A minibinder against the selenium metabolism protein YedF

The target was the sulfurtransferase-like protein YedF from Eubacteriales: MILVEAEGLACPFPVIEAKKALRNSGSEDVVVRVDNEVAVGNLKRLAGSMQRDHSVEEVSVSVFEVTIKGETAEDAEAFKNTAPVFAEADSEYIVQISNKLMGAGNDELGAILMKSFIYSLSEQDRLPQAIVLYNTGVELTCEGSPLLEDLKTLDKAGVSILSCGLCLDFLGLKEKLAIGEITNMYRIAELIRSYRTARP

The starting design was a 73-residue minibinder: GDDDFDEEFEALEAEFDRGMDALREEFDEDDPNERRVMRALLDNMFDQWEAKYAEIERRRAARRAARAARRSG

Backbone model:
């Protein structure tokens, strides 16, 4: 057993230290001690990316130990033979919403058009992988938005709804997010460059 | 300006840059499995950065408001 003491370390360092330990661990288990659930989640992702079993124990209030199981000869051979199946469908698309209004010129019409667009999207045969929202577009995922019912329909159907956290904070809306998750501009940029993007 | 806030912003950027350097050193972005982990870590790093940035800005804004109130009051 190899212990990695990572309490107090900011992201990404708990995972960085775990990965370094795993590089040299061989058949030994690596136990990573962290003090927040974000680190726990990312360590589970790390274990999954290496196709290794893992377990999590809360050893005291807000202190977790994530055990990543050591590699066996059977595991090493199985990994090579079953190489990751995390294939991304290249035909997937996302929807980028940079404004609460669709188009410029008339605000009342722009609001009607955006609601019509999102409703129409929910009726498509192929739904987007994600809807990413920033600037005033984040108002659409907040309390009082006329789009909440339509967005909930898309969410239930598996569409990720991702709102820019900086934008929410700037507009005073962070505590009013009613649907979806908060994301950041790096993630939004990655999505926009990685997928075909519809831009109403 | 507020030079001690400028030092806090610089420290925040340095912290982020160290994290980026560590990610680039330890992960292969051309490997789909590693790219997925990198993406999650980068998401969280930006969340951390944005939260800290906003906190520093709130303190700077509060100091500016307090100074303005003293001059006006």

The site on YedF ran from a loop bearing Ala10, Cys11 and Pro12 into a helix, hydrophobic at Phe13, Val15 and Ile16 and basic at Lys19, Lys20 and Arg23. Beside it lay a helical stretch from Val38 to Ser49 and a loop around Phe86. The binder's first helix lay over target Phe13 and Ile16, while its second reached from target Ser49 to Cys11. All structures and effects on binding were computed rather than measured, and may be mistaken.

Each design was made from, and compared with, the best one so far, called the template.

The first design, R36E with F46Y, ranked level with the starting sequence. Binder Arg36 had only grazed target Phe86, and neither new side chain held a contact. The binder shifted, as it tended to on mutation, and its Leu23 left target Pro12 without evident cost.

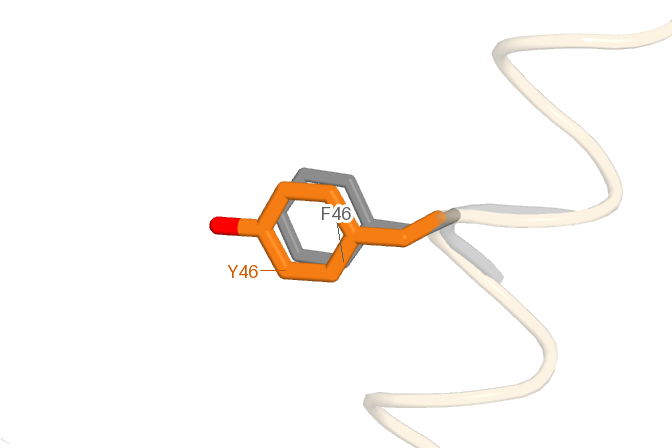
F46Y, with no target residue near enough to draw; close-ups show old side chains in gray, new ones in orange and target residues in blue. Here and below, any dashes link polar atoms that lie close in one sampled model; a bond that most other predictions lack is treated as absent in the text.

R39S with Q48K made predicted binding far weaker. Binder Gln48 had rested against target Cys11 and hydrogen-bonded to its backbone, whereas lysine merely brushed Ala10. Binder Asn33 also left target Ser49. Position 39 had no stable contact either way, so the lost hydrogen bond seemed the likelier cause.

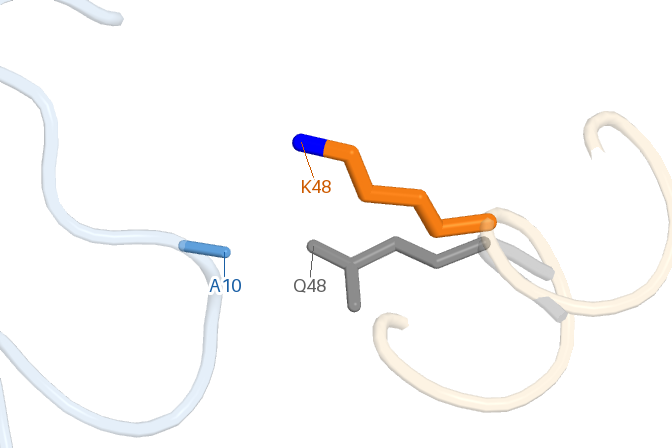
Q48K beside target Ala10.

L23M and L42S together left the ranking essentially unchanged. Methionine gave up the leucine's contact with target Pro12 and just reached Ile16, while binder position 42 stayed out of the interface. Binder Leu23 again looked dispensable.

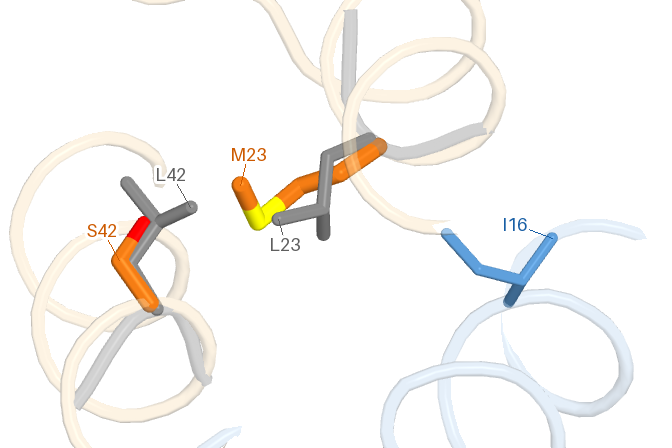
L23M and L42S, with target Ile16.

The design carrying N33G and L42I also performed about as well as the template. Binder Asn33 had lain against target Ser49 and Pro84, and glycine kept only a trace of the Ser49 contact. Ile42 engaged nothing on the target. The asparagine apparently contributed little.

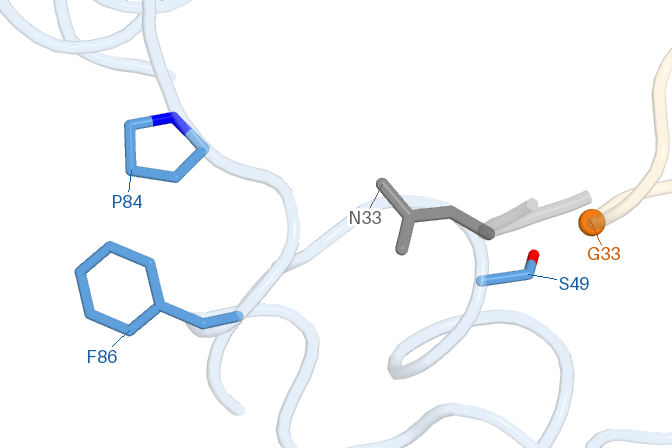
N33G near target Ser49, Pro84 and Phe86.

Combining R36E, N44S and M45I underperformed in silico. Binder Ser44 kept the hydrogen bond to target Asn42 but lost the asparagine's contact with Val38. Ile45 still covered target Cys11 and Pro12, and Glu36 held nothing. The binder gained contacts with target Ala10 and Leu46, but its Ala22 left Ile16 and its Leu23 left Pro12. A branched isoleucine may have seated the helix differently, although no variant isolated it.

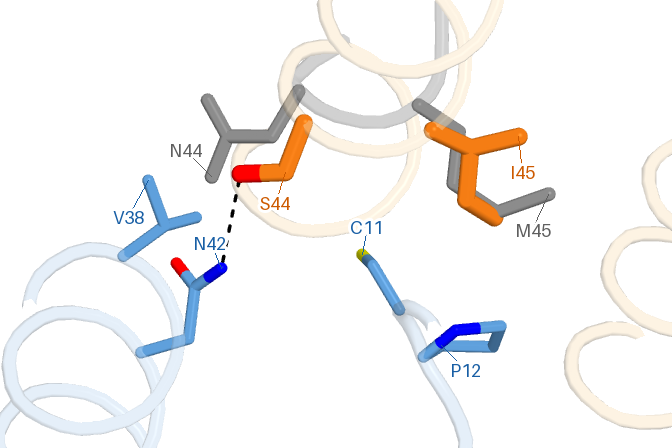
N44S and M45I with target Cys11, Pro12, Val38 and Asn42.

A22G, R36K and E50D had no clear effect on predicted binding. Glycine lost most of the alanine's packing against target Phe13 and Ile16, and binder Glu26 and Phe27 also came off Ile16. Neither Lys36 nor Asp50 engaged the target. Binder Arg18 settled against target Phe13, perhaps compensating.

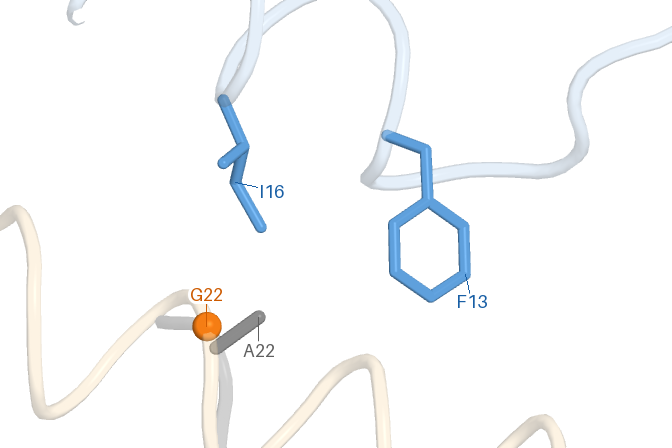
A22G opposite target Phe13 and Ile16.

With E26W and N44S, predicted binding was stronger. Binder Glu26 had lain against target Ile16 and Lys20 and formed a salt bridge with Arg23. Tryptophan traded that bridge for packing against Arg23, keeping the other contacts and a backbone hydrogen bond to target Lys19. A broad ring can cover the aliphatic stems of lysine and arginine, which may have helped. Binder Ser44 still bonded to target Asn42. Both mutations were carried forward as the new template.

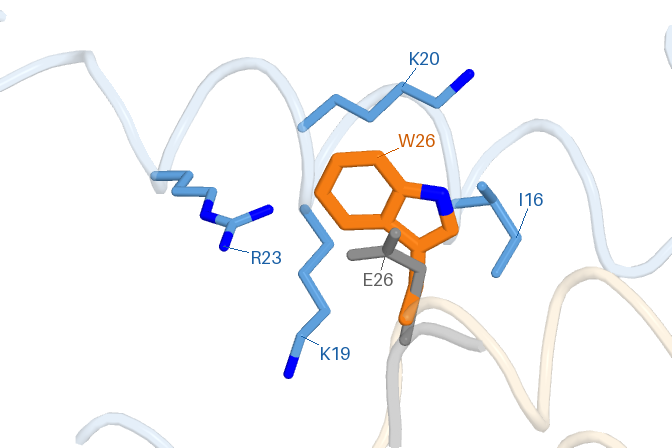
E26W among target Ile16, Lys19, Lys20 and Arg23.

Adding E15A, R18D and K52R neither raised nor lowered the ranking appreciably. These binder positions only skimmed the target, 15 and 52 at Ala10 and 18 at Phe13. Ala15 lost even that, and binder Gln48 slipped from a contact it had in this template with target Ala10. Charge at this rim seemed to matter little.

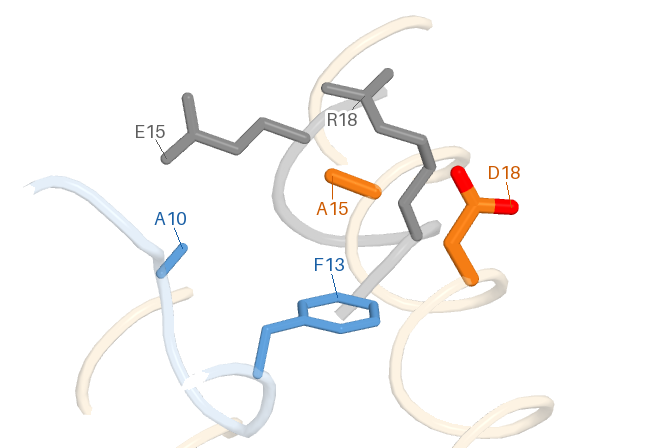
R18D and E15A near target Ala10 and Phe13.

N33Y with L41Y ranked far lower. Binder Leu41 had nestled among target Pro12, Val15 and Asn42. Tyrosine hydrogen-bonded to the backbone of target Asn42 and Leu46 but lost Pro12, while binder Tyr33 moved from target Ser49 to Asp125. The new bonds may not have repaid a poorer fit in a leucine-sized hollow.

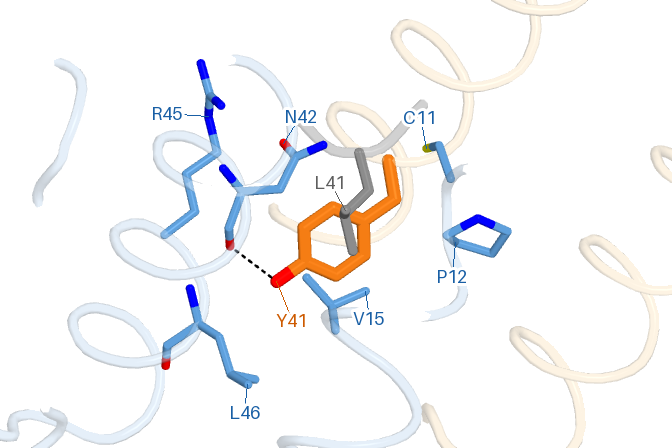
L41Y with target Cys11, Pro12, Val15, Asn42, Arg45 and Leu46.

The pair W26E and Q48E was about even with the template in silico. Binder Glu26 recovered its salt bridge to target Arg23, and Glu48 preserved the glutamine's contacts with target Ala10 and Cys11, hydrogen bond included. Both residues offer a side-chain oxygen at the same reach, which could explain the tolerance. The result also cautioned against crediting tryptophan alone for the earlier gain.

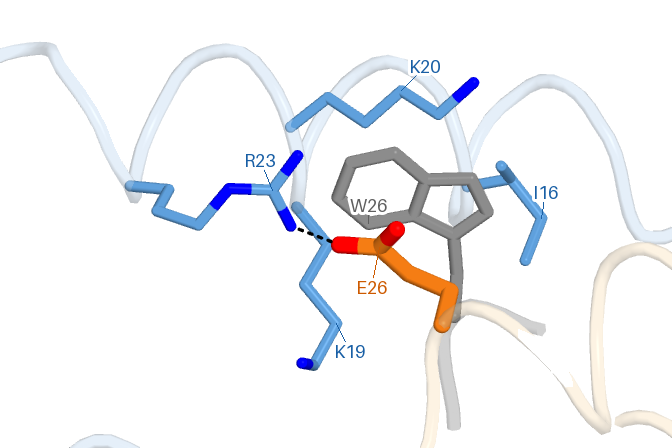
W26E facing target Ile16, Lys19, Lys20 and Arg23.

Predicted binding fell sharply with L41A and K52M. Alanine lost target Val15 and hardly reached Cys11, Pro12 or Asn42, and Met52 dropped a faint contact with Ala10. Binder Leu23 and Val37 found target Ile16 and Leu46, respectively, but that presumably could not offset the emptied hollow.

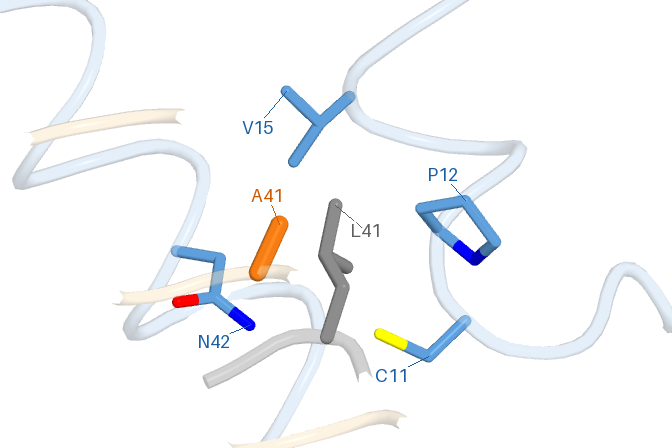
L41A with target Cys11, Pro12, Val15 and Asn42.

A design with W26Y, N33K and S44W ranked lower. Binder Tyr26 covered the same target residues as tryptophan, its backbone hydrogen bond now involving Arg23 instead of Lys19, and Lys33 stayed on target Ser49. Trp44 leaned on target Val38 but lost the hydrogen bond to Asn42. Since asparagine and serine had both made that bond, its loss was a plausible cause.

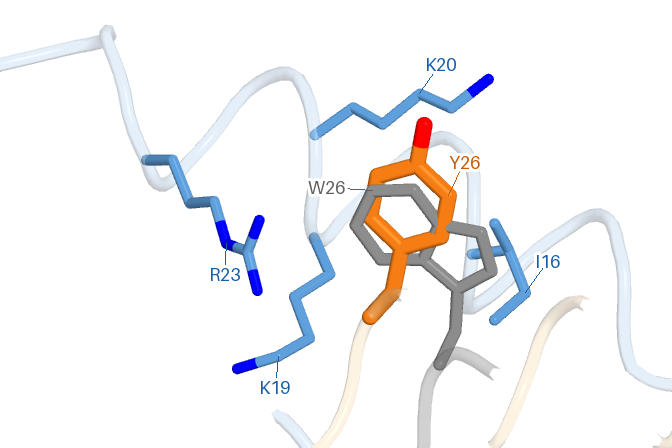
W26Y against target Ile16, Lys19, Lys20 and Arg23.

E15N, P32K and L41A underperformed by a wide margin in silico. Binder Asn15 held no contact, and Lys32 only brushed target Val85 and Phe86. Ala41 again fell short of the residues the leucine had engaged. A second large drop with different accompanying mutations strengthened the case for binder Leu41.

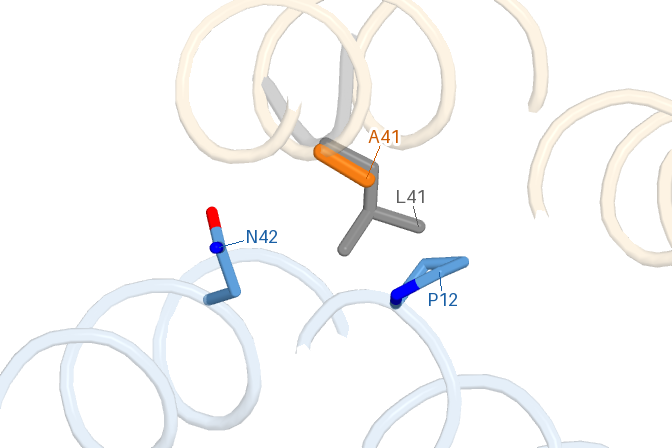
L41A beside target Pro12 and Asn42.

For E15L with W26I, predicted binding was much weaker. Binder Leu15 only grazed target Ala10 and Phe13. Ile26 lay against target Ile16, Lys19 and Lys20, but lost both Arg23 and the backbone hydrogen bond. Glutamate, tryptophan and tyrosine had all reached Arg23, so isoleucine was perhaps too short; hydrophobicity alone did not appear sufficient.

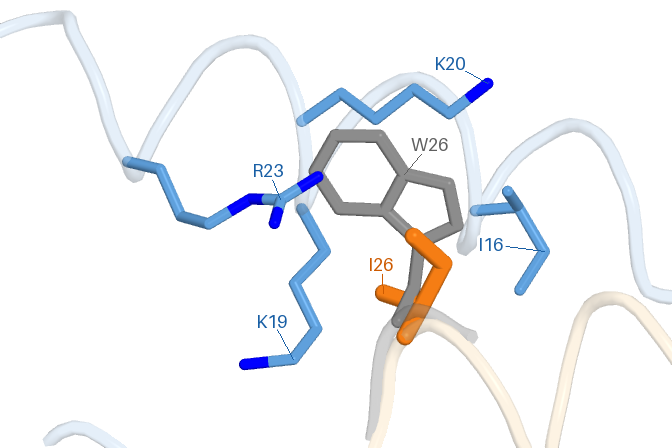
W26I with target Ile16, Lys19, Lys20 and Arg23.

R18M plus N33A left predicted binding about where it was. Binder Met18 skimmed target Phe13 as arginine had, and Ala33 retained the contact with target Ser49, again suggesting that a small side chain sufficed there.

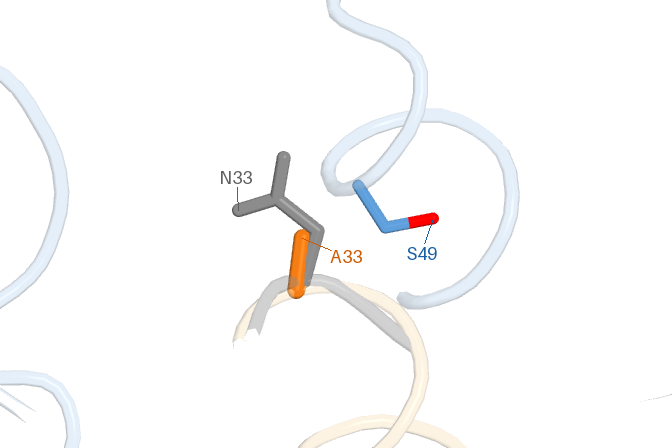
N33A next to target Ser49.

The combination R36Y, A40R and L42R outperformed the template in silico. Binder Arg36 had no stable contact in that template, but tyrosine lay against target Arg45 and Phe86, an arginine and an aromatic ring that both make good partners for another ring. Binder Arg40 contacted target Arg45 as alanine had, and Arg42 stayed clear of the target. Tyr36 offered the readiest explanation, though it was not tested alone. All three mutations entered the template.

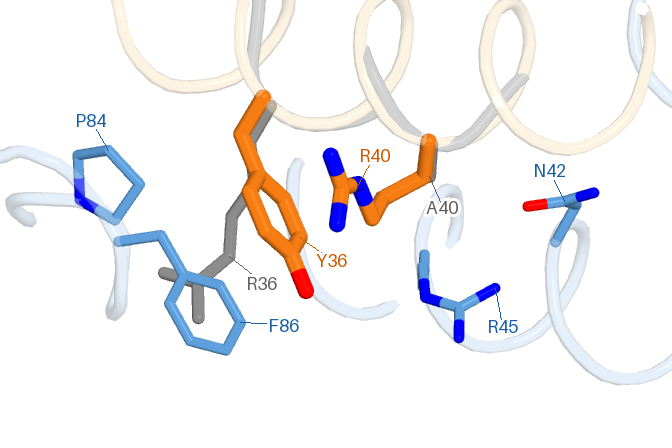
A40R and R36Y with target Asn42, Arg45, Pro84 and Phe86.

R39N with Q48R ranked far below this template. No reliable binding arrangement was predicted, so the new contacts could not be read. Binder Arg39 had only brushed target Phe86 and Glu88, whereas Gln48 had held the Cys11 backbone. Like lysine, arginine lacks a side-chain oxygen and may have been unable to keep that bond, but both designs also replaced Arg39, leaving the blame unsettled.

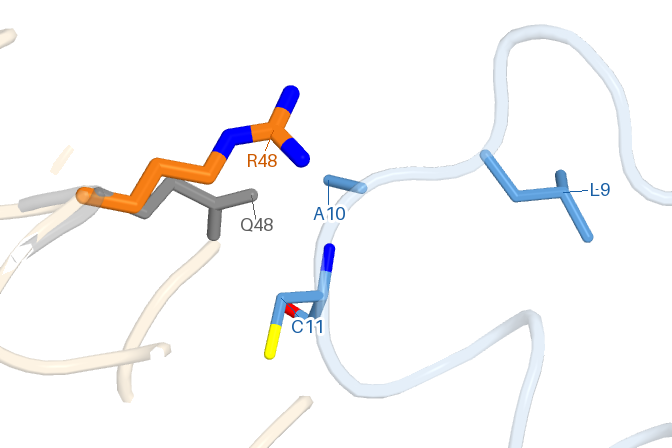
Q48R laid onto the template's pose, beside target Leu9, Ala10 and Cys11.

The best design carried E26W, R36Y, A40R, L42R and N44S, ranked higher than the start and had a confidently modelled interface: GDDDFDEEFEALEAEFDRGMDALREWFDEDDPNERYVMRRLRDSMFDQWEAKYAEIERRRAARRAARAARRSG

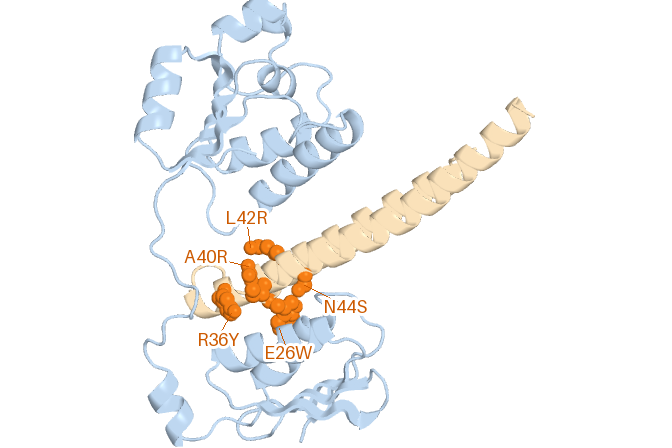
The final complex, with the target pale blue, the binder pale orange and side chains that differ from the start as orange spheres.

The predictions favored a binder with leucine at position 41, fitted against target Pro12, Val15 and Asn42, and glutamine or glutamate at 48 to hydrogen-bond to the target's Cys11 backbone. Between them, binder Met45 covered target Cys11 and Pro12, and a small polar residue at 44 bonded to target Asn42. Binder position 26 suited a side chain spanning target Ile16 to Arg23, either tryptophan or glutamate, and tyrosine at 36 appeared to add useful packing against target Arg45 and Phe86. Binder Phe27 and the salt bridge from Glu34 to target Lys19 remained in the interface but were never tested.

The predictions most strongly disfavored designs with alanine or tyrosine at binder position 41, a basic residue at 48 alongside the loss of Arg39, or isoleucine at 26, and less strongly those with tryptophan at 44 or isoleucine at 45. Binder positions 18 and 42 tolerated varied chemistry, and 33 accepted small residues. Because mutations always came in groups, each preference remained an inference.